Nanobody design against polyhydroxyalkanoic acid synthase

Target, polyhydroxyalkanoic acid synthase from Pseudomonadota: MRVPIKHDLPKEEVRRRLRERMPELPEHMPGGAAEMSSEWPSEDCMKLAVTAVGQTVRVAIEIEEKQVIVDLDLPPMLSFFKPLIAAAVADKGTRLLSGPDSDRGTKS

Starting nanobody, numbered sequentially rather than by an antibody scheme: QVQLQESGGGLVQAGGSLRLSCVASGRIPDDAIMVWFRQAPGKERKFVAAITIYGTAYAESVKGRFTISRDNAKNTVHLQMNSLKPEDTAVYYCHSLDLDNLRSYWGKGTQVTVSS

Here is the predicted structure of the unmutated complex.
């Protein structure tokens, strides 16, 4: 499943936001947490594997000049969630790339 | 650091109704995926219903009979179960997935038993 997310940022800024917003490894908690691994095969490609609810979702994020392409490989058990996942990825991606991040230039 | 606690399970006759609640001890982001699963004895845990700010989804076997809802002010998710059948008998689990940090949380489950 491919989800395009438009942006007007330099690629370097997109890369910075992706690296900073990548989830930290979960703490040891009762009830379990999702497992995640990530890698950057290139400057413009990030790959994730997320295991939740006993299912693994593989994600490839491709950085282009005017958009980011999120390619998700959903296991069959999660097919019921496909429209909800696509909507969440588009919304979260747009907010990450279009809004003012937590890093505002408010220093005086 | 979210703990989920289900309630509202019990014994009910076929055709009856139950309302399950899942209360979180910590803040759940508005865009978290909240899910109900169920597990019958000797069976795998199966999807029942999900709710996000983008919409809801239901397993075909419960569509039209079950309704998922969320009350963000109370950190609570509900599952209204109508027209219950013996095959709905299971332990029902609440599950939360935080999309910002990819952490997931499970409740301990609540038993629903539907007698004929």
């Amino acid at each position: 499943m491919r989800v395009p997310i438009k942006h007007d940022l330099p690629k370097e800024e997109v890369r910075r936001r992706l690296r900073e917003r990548m989830p930290e490894l979960p703490e040891h908690m009762p009830g379990g947490a999702a497992e995640m691994s990530s890698e950057w095969p290139s400057e413009d490609c990030m790959k994730l594997a997320v295991t939740a609810v006993g299912q693994t979702v593989r994600v490839a994020i491709e950085i282009e000049e005017k958009q980011v392409i999120v390619d998700l490989d959903l296991p069959p058990m999660l097919s019921f969630f496909k429209p909800l996942i696509a909507a969440a990825v588009a919304d979260k991606g747009t907010r990450l790339l279009s809004g003012p991040d937590s890093d505002r230039g408010t220093k005086s | 650091q979210v703990q989920l606690q289900e309630s509202g399970g019990g014994l009910v006759q076929a055709g009856g109704s139950l309302r399950l609640s899942c209360v979180a001890s910590g803040r759940i982001p508005d865009d978290a995926i909240m899910v109900w699963f169920r597990q019958a004895p000797g069976k795998e845990r199966k999807f029942v219903a999900a709710i996000t700010i983008y919409g809801t989804a239901y397993a075909e076997s419960v569509k039209g009979r079950f309704t998922i809802s969320r009350d963000n002010a109370k950190n609570t998710v509900h599952l209204q179960m109508n027209s219950l059948k013996p095959e709905d008998t299971a332990v029902y689990y609440c599950h939360s997935l935080d999309l910002d940090n990819l952490r997931s949380y499970w409740g301990k489950g609540t038993q629903v038993t539907v007698s004929s």

All structures and effects on binding described here come from computation, and none has been measured.

Trial 1. Y54F in CDR2 and L97E in CDR3 give a predicted loss against the starting design, which remains the baseline, meaning the best design so far. One edit removes a hydroxyl from an aromatic ring, and the other puts a negative charge in place of a hydrophobic side chain. Neither design can be placed reliably on the target, so contacts cannot explain the difference.

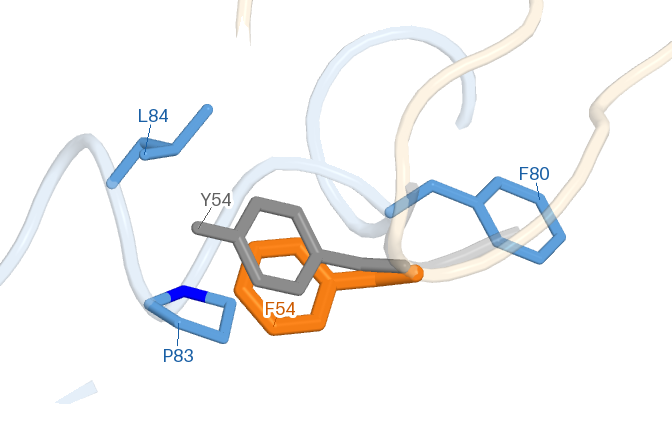
Y54F near target Phe80, Pro83 and Leu84, with the old binder laid onto the new pose; the old side chain is gray, the new one orange and the target residues blue. Throughout, dashed lines are the polar contacts of just the one model drawn; some don't hold up in repeat predictions, and the text doesn't count them.

Trial 2. With Y54K in CDR2 and L102F in CDR3, the design ranks lower, and both edits are dropped. Position 54 trades its ring for a flexible, positive side chain, while position 102 gains a ring. The binding geometry is still uncertain, and the two effects cannot be separated.

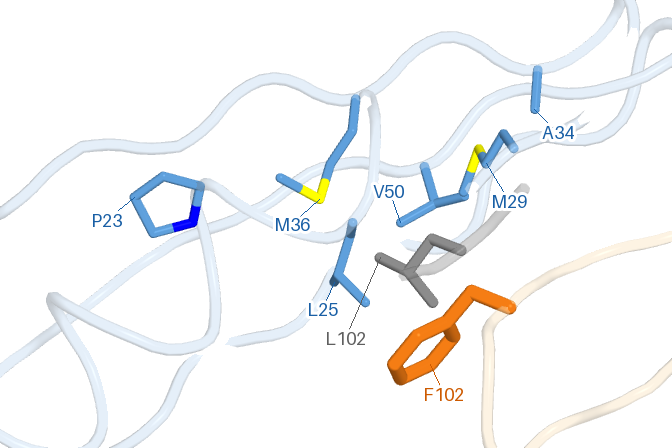
L102F among target Pro23, Leu25, Met36 and Val50.

Trial 3. T52S in CDR2 and L102Y in CDR3 bring a large predicted gain, and both enter the baseline. The nanobody now has a defined pose. Its Tyr102 lies against target Leu25, Met36 and Val50, a hydrophobic patch suited to a broad ring, while its Ser52, a methyl group smaller than threonine, only grazes target Leu84. These contacts suggest that the tyrosine matters more, but neither edit is tested alone.

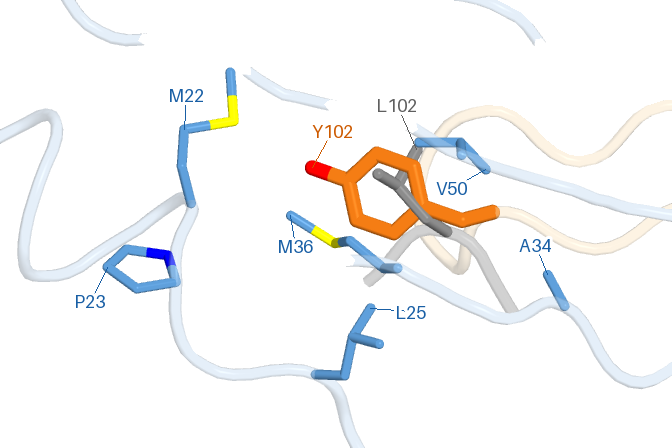
L102Y among target Pro23, Leu25, Met36 and Val50.

Trial 4. The CDR2 pair Y54M and G55S is far inferior by the score and is discarded. In the baseline, binder Tyr54 rests on Ala87, Ala88 and Asp91 of a target helix and hydrogen-bonds to Asp91, while binder Gly55 brushes target Leu84. The variant has no dependable pose. Methionine lacks both the flat ring and the hydroxyl, and serine restricts a backbone that glycine leaves flexible, so either edit could be responsible.

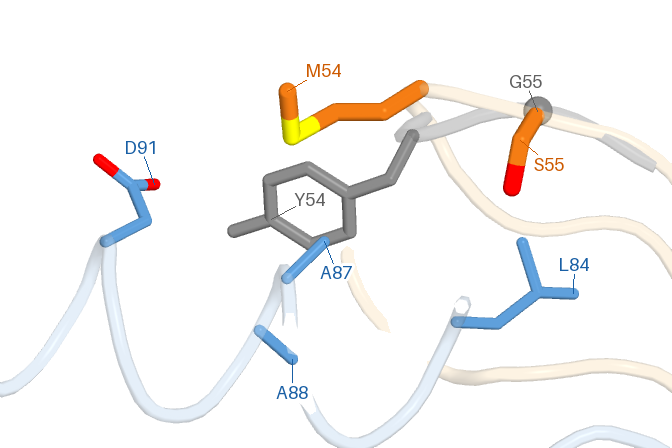
Y54M and G55S laid onto the earlier pose, beside target Leu84, Ala87, Ala88 and Asp91.

Trial 5. Combining G55Y with R103K in CDR3 is predicted to be very damaging, so the baseline stands. Before the edits, binder Arg103 leans on target Met29; afterwards, the binder's placement is unresolved. Lysine keeps the charge but loses arginine's flat guanidinium group, and tyrosine adds considerable bulk where the loop previously had no side chain.

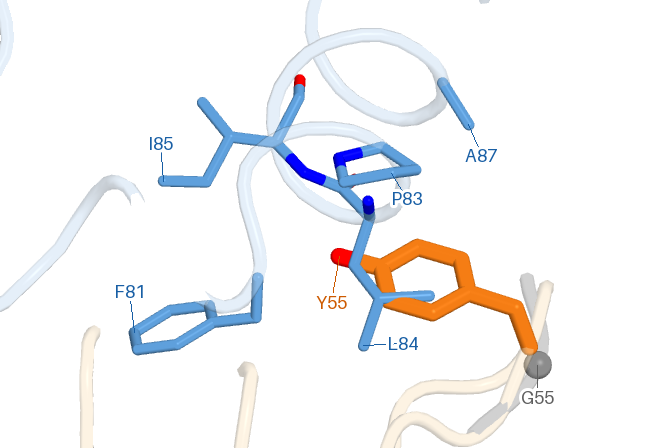
G55Y laid onto the earlier pose, near target Phe81, Pro83 and Leu84.

Trial 6. D31E in CDR1 and G55M make the design much less likely to bind, by the model, and are set aside. Binder Asp31 forms a salt bridge with target Lys92 in the baseline, but the variant finds no clear pose. Since glutamate preserves the charge, suspicion falls more on the loss of glycine, although the longer acid may also fit poorly.

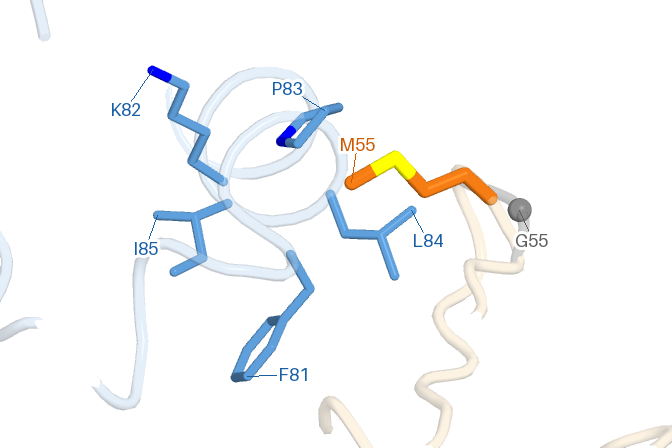
G55M laid onto the earlier pose, near target Phe81, Pro83 and Leu84.

Trial 7. L97R and Y102Q, both in CDR3, produce a large predicted loss and are not kept. In the baseline, binder Leu97 lightly touches target Leu78 and Phe81, and binder Tyr102 covers the patch around target Met36. Both surroundings are nonpolar and offer little to repay stripping water from a charge or an amide, which may be why no reliable pose remains.

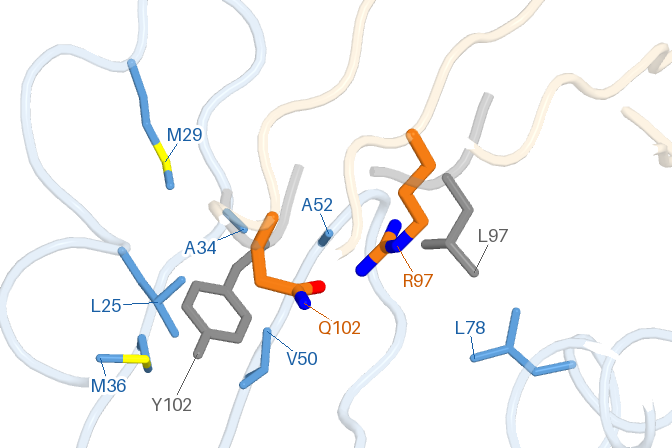
Y102Q and L97R with target Leu25, Met36, Val50 and Leu78.

Trial 8. With I51F in CDR2 and S104A in CDR3, the design ranks higher and becomes the baseline. Binder position 51 only skims target Leu84 with either side chain. Binder Ala104 keeps serine's light contact with target Val53 and loses the one with Gly32. Such small differences do not explain the gain; the edits may instead help shape the binder's own loops.

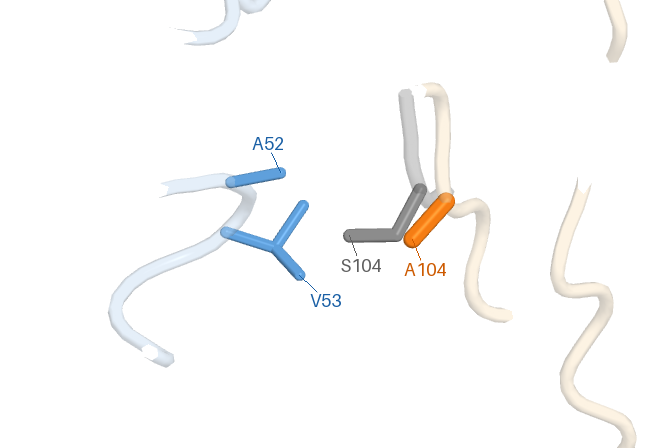
S104A beside target Ala52 and Val53.

Trial 9. G55A together with Y102L ranks far lower, leaving the baseline unchanged. Binder Tyr102 sits against target Met36 before the edits, and the variant cannot be placed with confidence. Leucine, the starting residue, is also hydrophobic, so shape may matter as well as nonpolar character. However, even the methyl group added at position 55 could account for the loss.

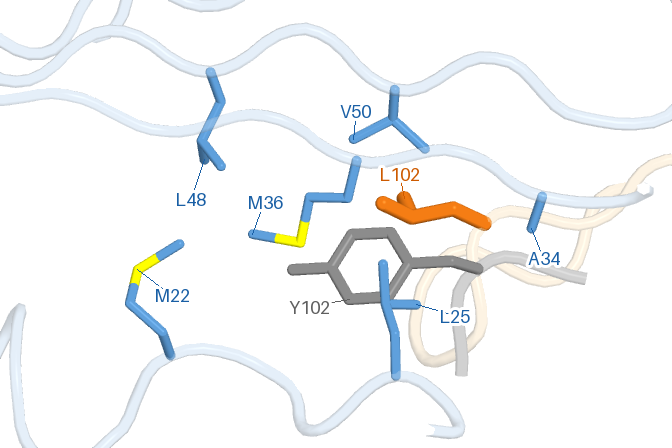
Y102L among target Leu25, Met36, Leu48 and Val50.

Trial 10. S52T and Y102W are predicted to be strongly damaging, and neither is retained. Here a pose survives. Binder Thr52 presses on target Leu84 more fully than serine does, and binder Trp102 keeps the contact with target Met36, adds Pro23 and hydrogen-bonds to the backbone of Arg21. Elsewhere, though, binder Ile33 loses its packing against target Leu84. The larger side chains may shift the interface, so extra local contacts need not improve the whole.

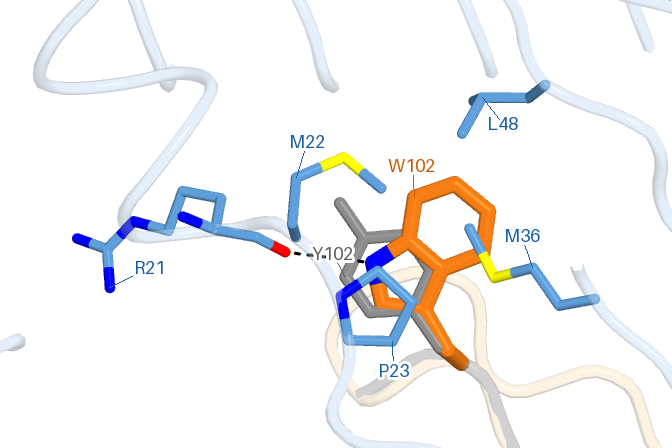
Y102W near target Arg21, Pro23 and Met36, with the old binder laid onto the new pose.

Trial 11. The variant carrying D31N and G55L is far inferior by the score and is dropped. It has no well-defined pose. Neutral asparagine cannot keep the salt bridge between binder Asp31 and target Lys92, while leucine may crowd the loop near target Leu84. This pair alone cannot tell us which matters.

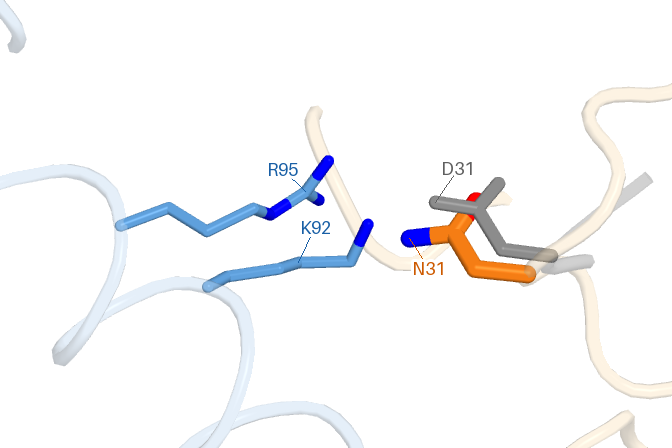
D31N laid onto the earlier pose, near target Lys92 and Arg95.

Trial 12. D31Y and G55A lead to a large predicted loss, and the baseline holds. Tyrosine removes the charge facing target Lys92, alanine replaces the glycine beside target Leu84, and the pose again becomes uncertain. Small and large replacements of binder Gly55 fare alike, suggesting that the loop needs glycine's backbone freedom or has no spare room.

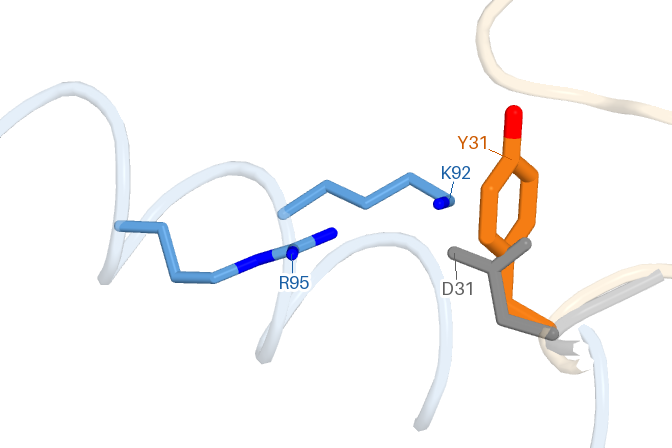
D31Y laid onto the earlier pose, near target Lys92 and Arg95.

Trial 13. H95P and Y102D in CDR3 leave the design much less likely to bind, by the model, and are rejected. No trustworthy pose emerges. Binder His95 has no consistent target contact, but proline there could distort the base of the loop. Aspartate at 102 replaces the ring lying on target Met36 with a short, charged group poorly suited to that surface.

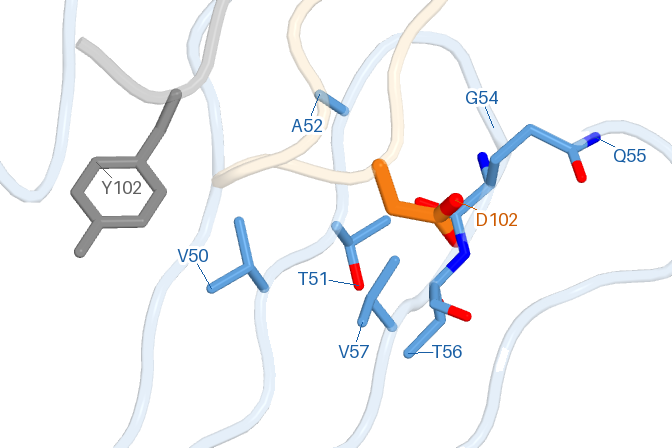
Y102D laid onto the earlier pose, with target Val50, Thr51 and Ala52.

Trial 14. Pairing G55V with D100E in CDR3 ranks far lower, so neither edit carries forward. In the baseline, binder Asp100 forms salt bridges with target Arg21 and Lys92 and also lies against Lys92. Glutamate holds the same charge farther out, which could disturb these pairings. The variant's placement is unclear, however, and losing Gly55 may be explanation enough.

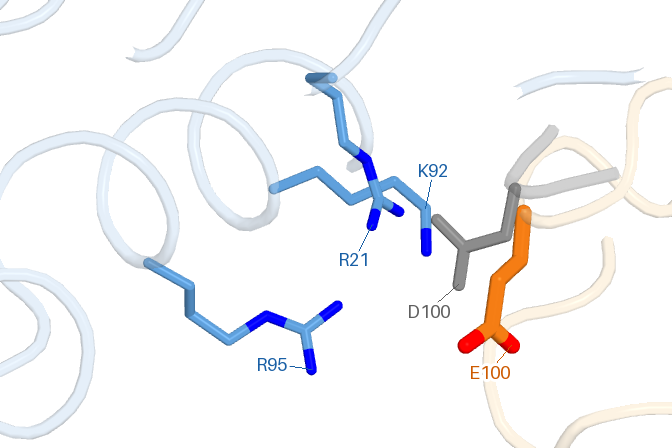
D100E laid onto the earlier pose, near target Arg21, Lys92 and Arg95.

Trial 15. A57W in CDR2 and D100Q give a predicted loss, and the baseline stays. Binder Ala57 makes only glancing contact with target Phe81 and Leu84, whereas Trp57 packs against both, reaches Pro83 and hydrogen-bonds to the backbone of Phe80. Meanwhile, binder Gln100 gives up both salt bridges and merely brushes target Lys92. The lost charge pairing plausibly outweighs the added packing, although tryptophan may carry its own cost.

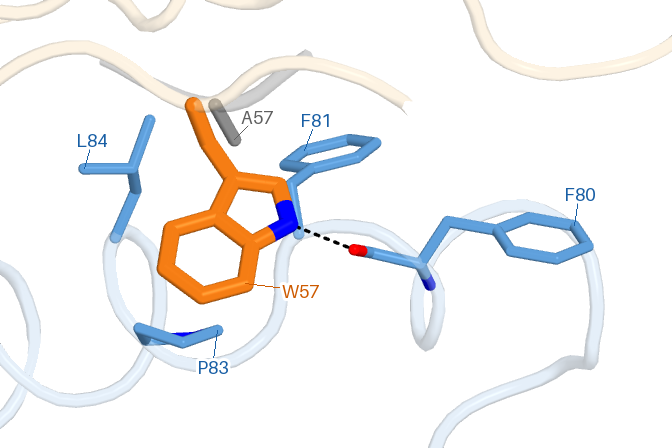
A57W beside target Phe80, Phe81, Pro83 and Leu84.

Trial 16. D31N in CDR1 and L99I in CDR3 are predicted to be advantageous, and both join the baseline. Binder position 31 loses its salt bridge with target Lys92 and now just touches Arg95. Where binder Leu99 rests on target Lys92, Ile99 rests on Ile85, a more hydrophobic partner. Binder Asp100 trades its packing and salt bridge with target Lys92 for a backbone hydrogen bond to that residue and a salt bridge with Arg95, and binder Tyr105 gains contact with target Gly31. The gain may come from this rearrangement as a whole. Since D31N is acceptable here, G55L becomes the likelier cause of the loss in trial 11.

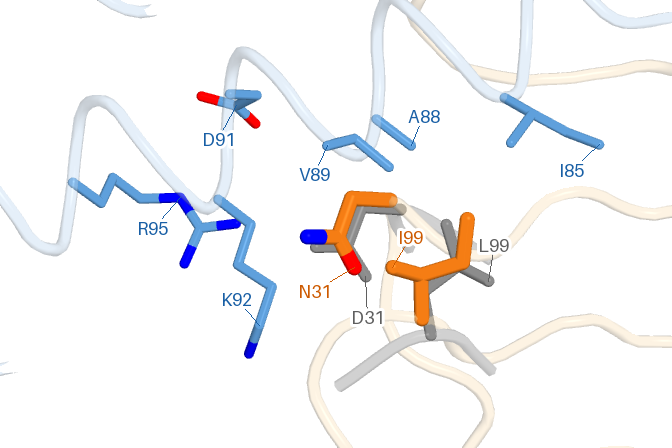
L99I and D31N with target Ile85, Lys92 and Arg95.

Trial 17. With S52P in CDR2 and Y105N in CDR3, the design is far inferior by the score, and both edits are discarded. In the baseline, binder Ser52 grazes target Leu84 and binder Tyr105 lies over target Gly31 and Gly32. Glycines expose backbone that a ring can cover better than asparagine, and proline may bend CDR2. Either could explain why the variant lacks a settled pose.

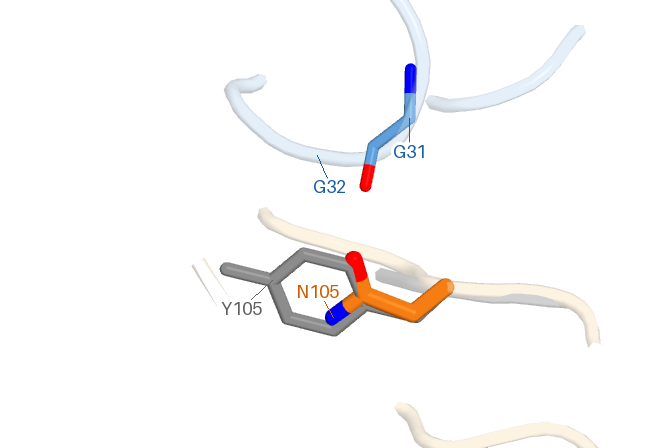
Y105N laid onto the earlier pose, beside target Gly31 and Gly32.

The best design overall is the baseline from trial 16, carrying D31N, I51F, T52S, L99I, L102Y and S104A. It ranks far higher than the start, and its interface is predicted with moderate confidence.

Final sequence: QVQLQESGGGLVQAGGSLRLSCVASGRIPDNAIMVWFRQAPGKERKFVAAFSIYGTAYAESVKGRFTISRDNAKNTVHLQMNSLKPEDTAVYYCHSLDIDNYRAYWGKGTQVTVSS

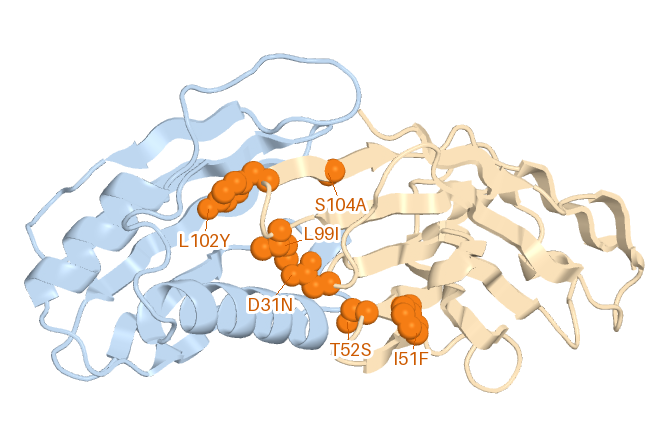
The whole final complex, with the target pale blue, the binder pale orange and the side chains that differ from the start as orange spheres.

The predictions favor a binder with broad hydrophobic coverage of target Met77, Phe80, Phe81, Leu84 and Ile85. Binder Ile33, Val35, Ala50, Leu97 and Ile99 supply it, along with framework Phe37, Arg45, Phe47 and Trp106. Most of these are never edited, so their roles rest on the modelled structure alone.

Around that core, the favored binder has three tyrosines. Tyr54 lies on the target helix and hydrogen-bonds to Asp91, Tyr102 meets target Pro23, Met36 and Lys92, and Tyr105 covers target Gly31 and Gly32. A short acid at binder position 100 pairs with target Arg95. CDR3 also follows a target loop closely: binder Arg103 packs against Gly32 and Ala33, while binder Tyr102 and Ala104 make backbone-to-backbone hydrogen bonds with target Ala34 and Gly32, respectively.

Because the edits come in pairs, advice on any one position is an inference. The predictions favor keeping glycine at 55, serine at 52, aspartate at 100 and all three tyrosines, while the charge at 31 appears dispensable. They disfavor charged residues at 97, prolines at 52 and 95, and pairs of edits that add bulky contacts while giving up existing ones.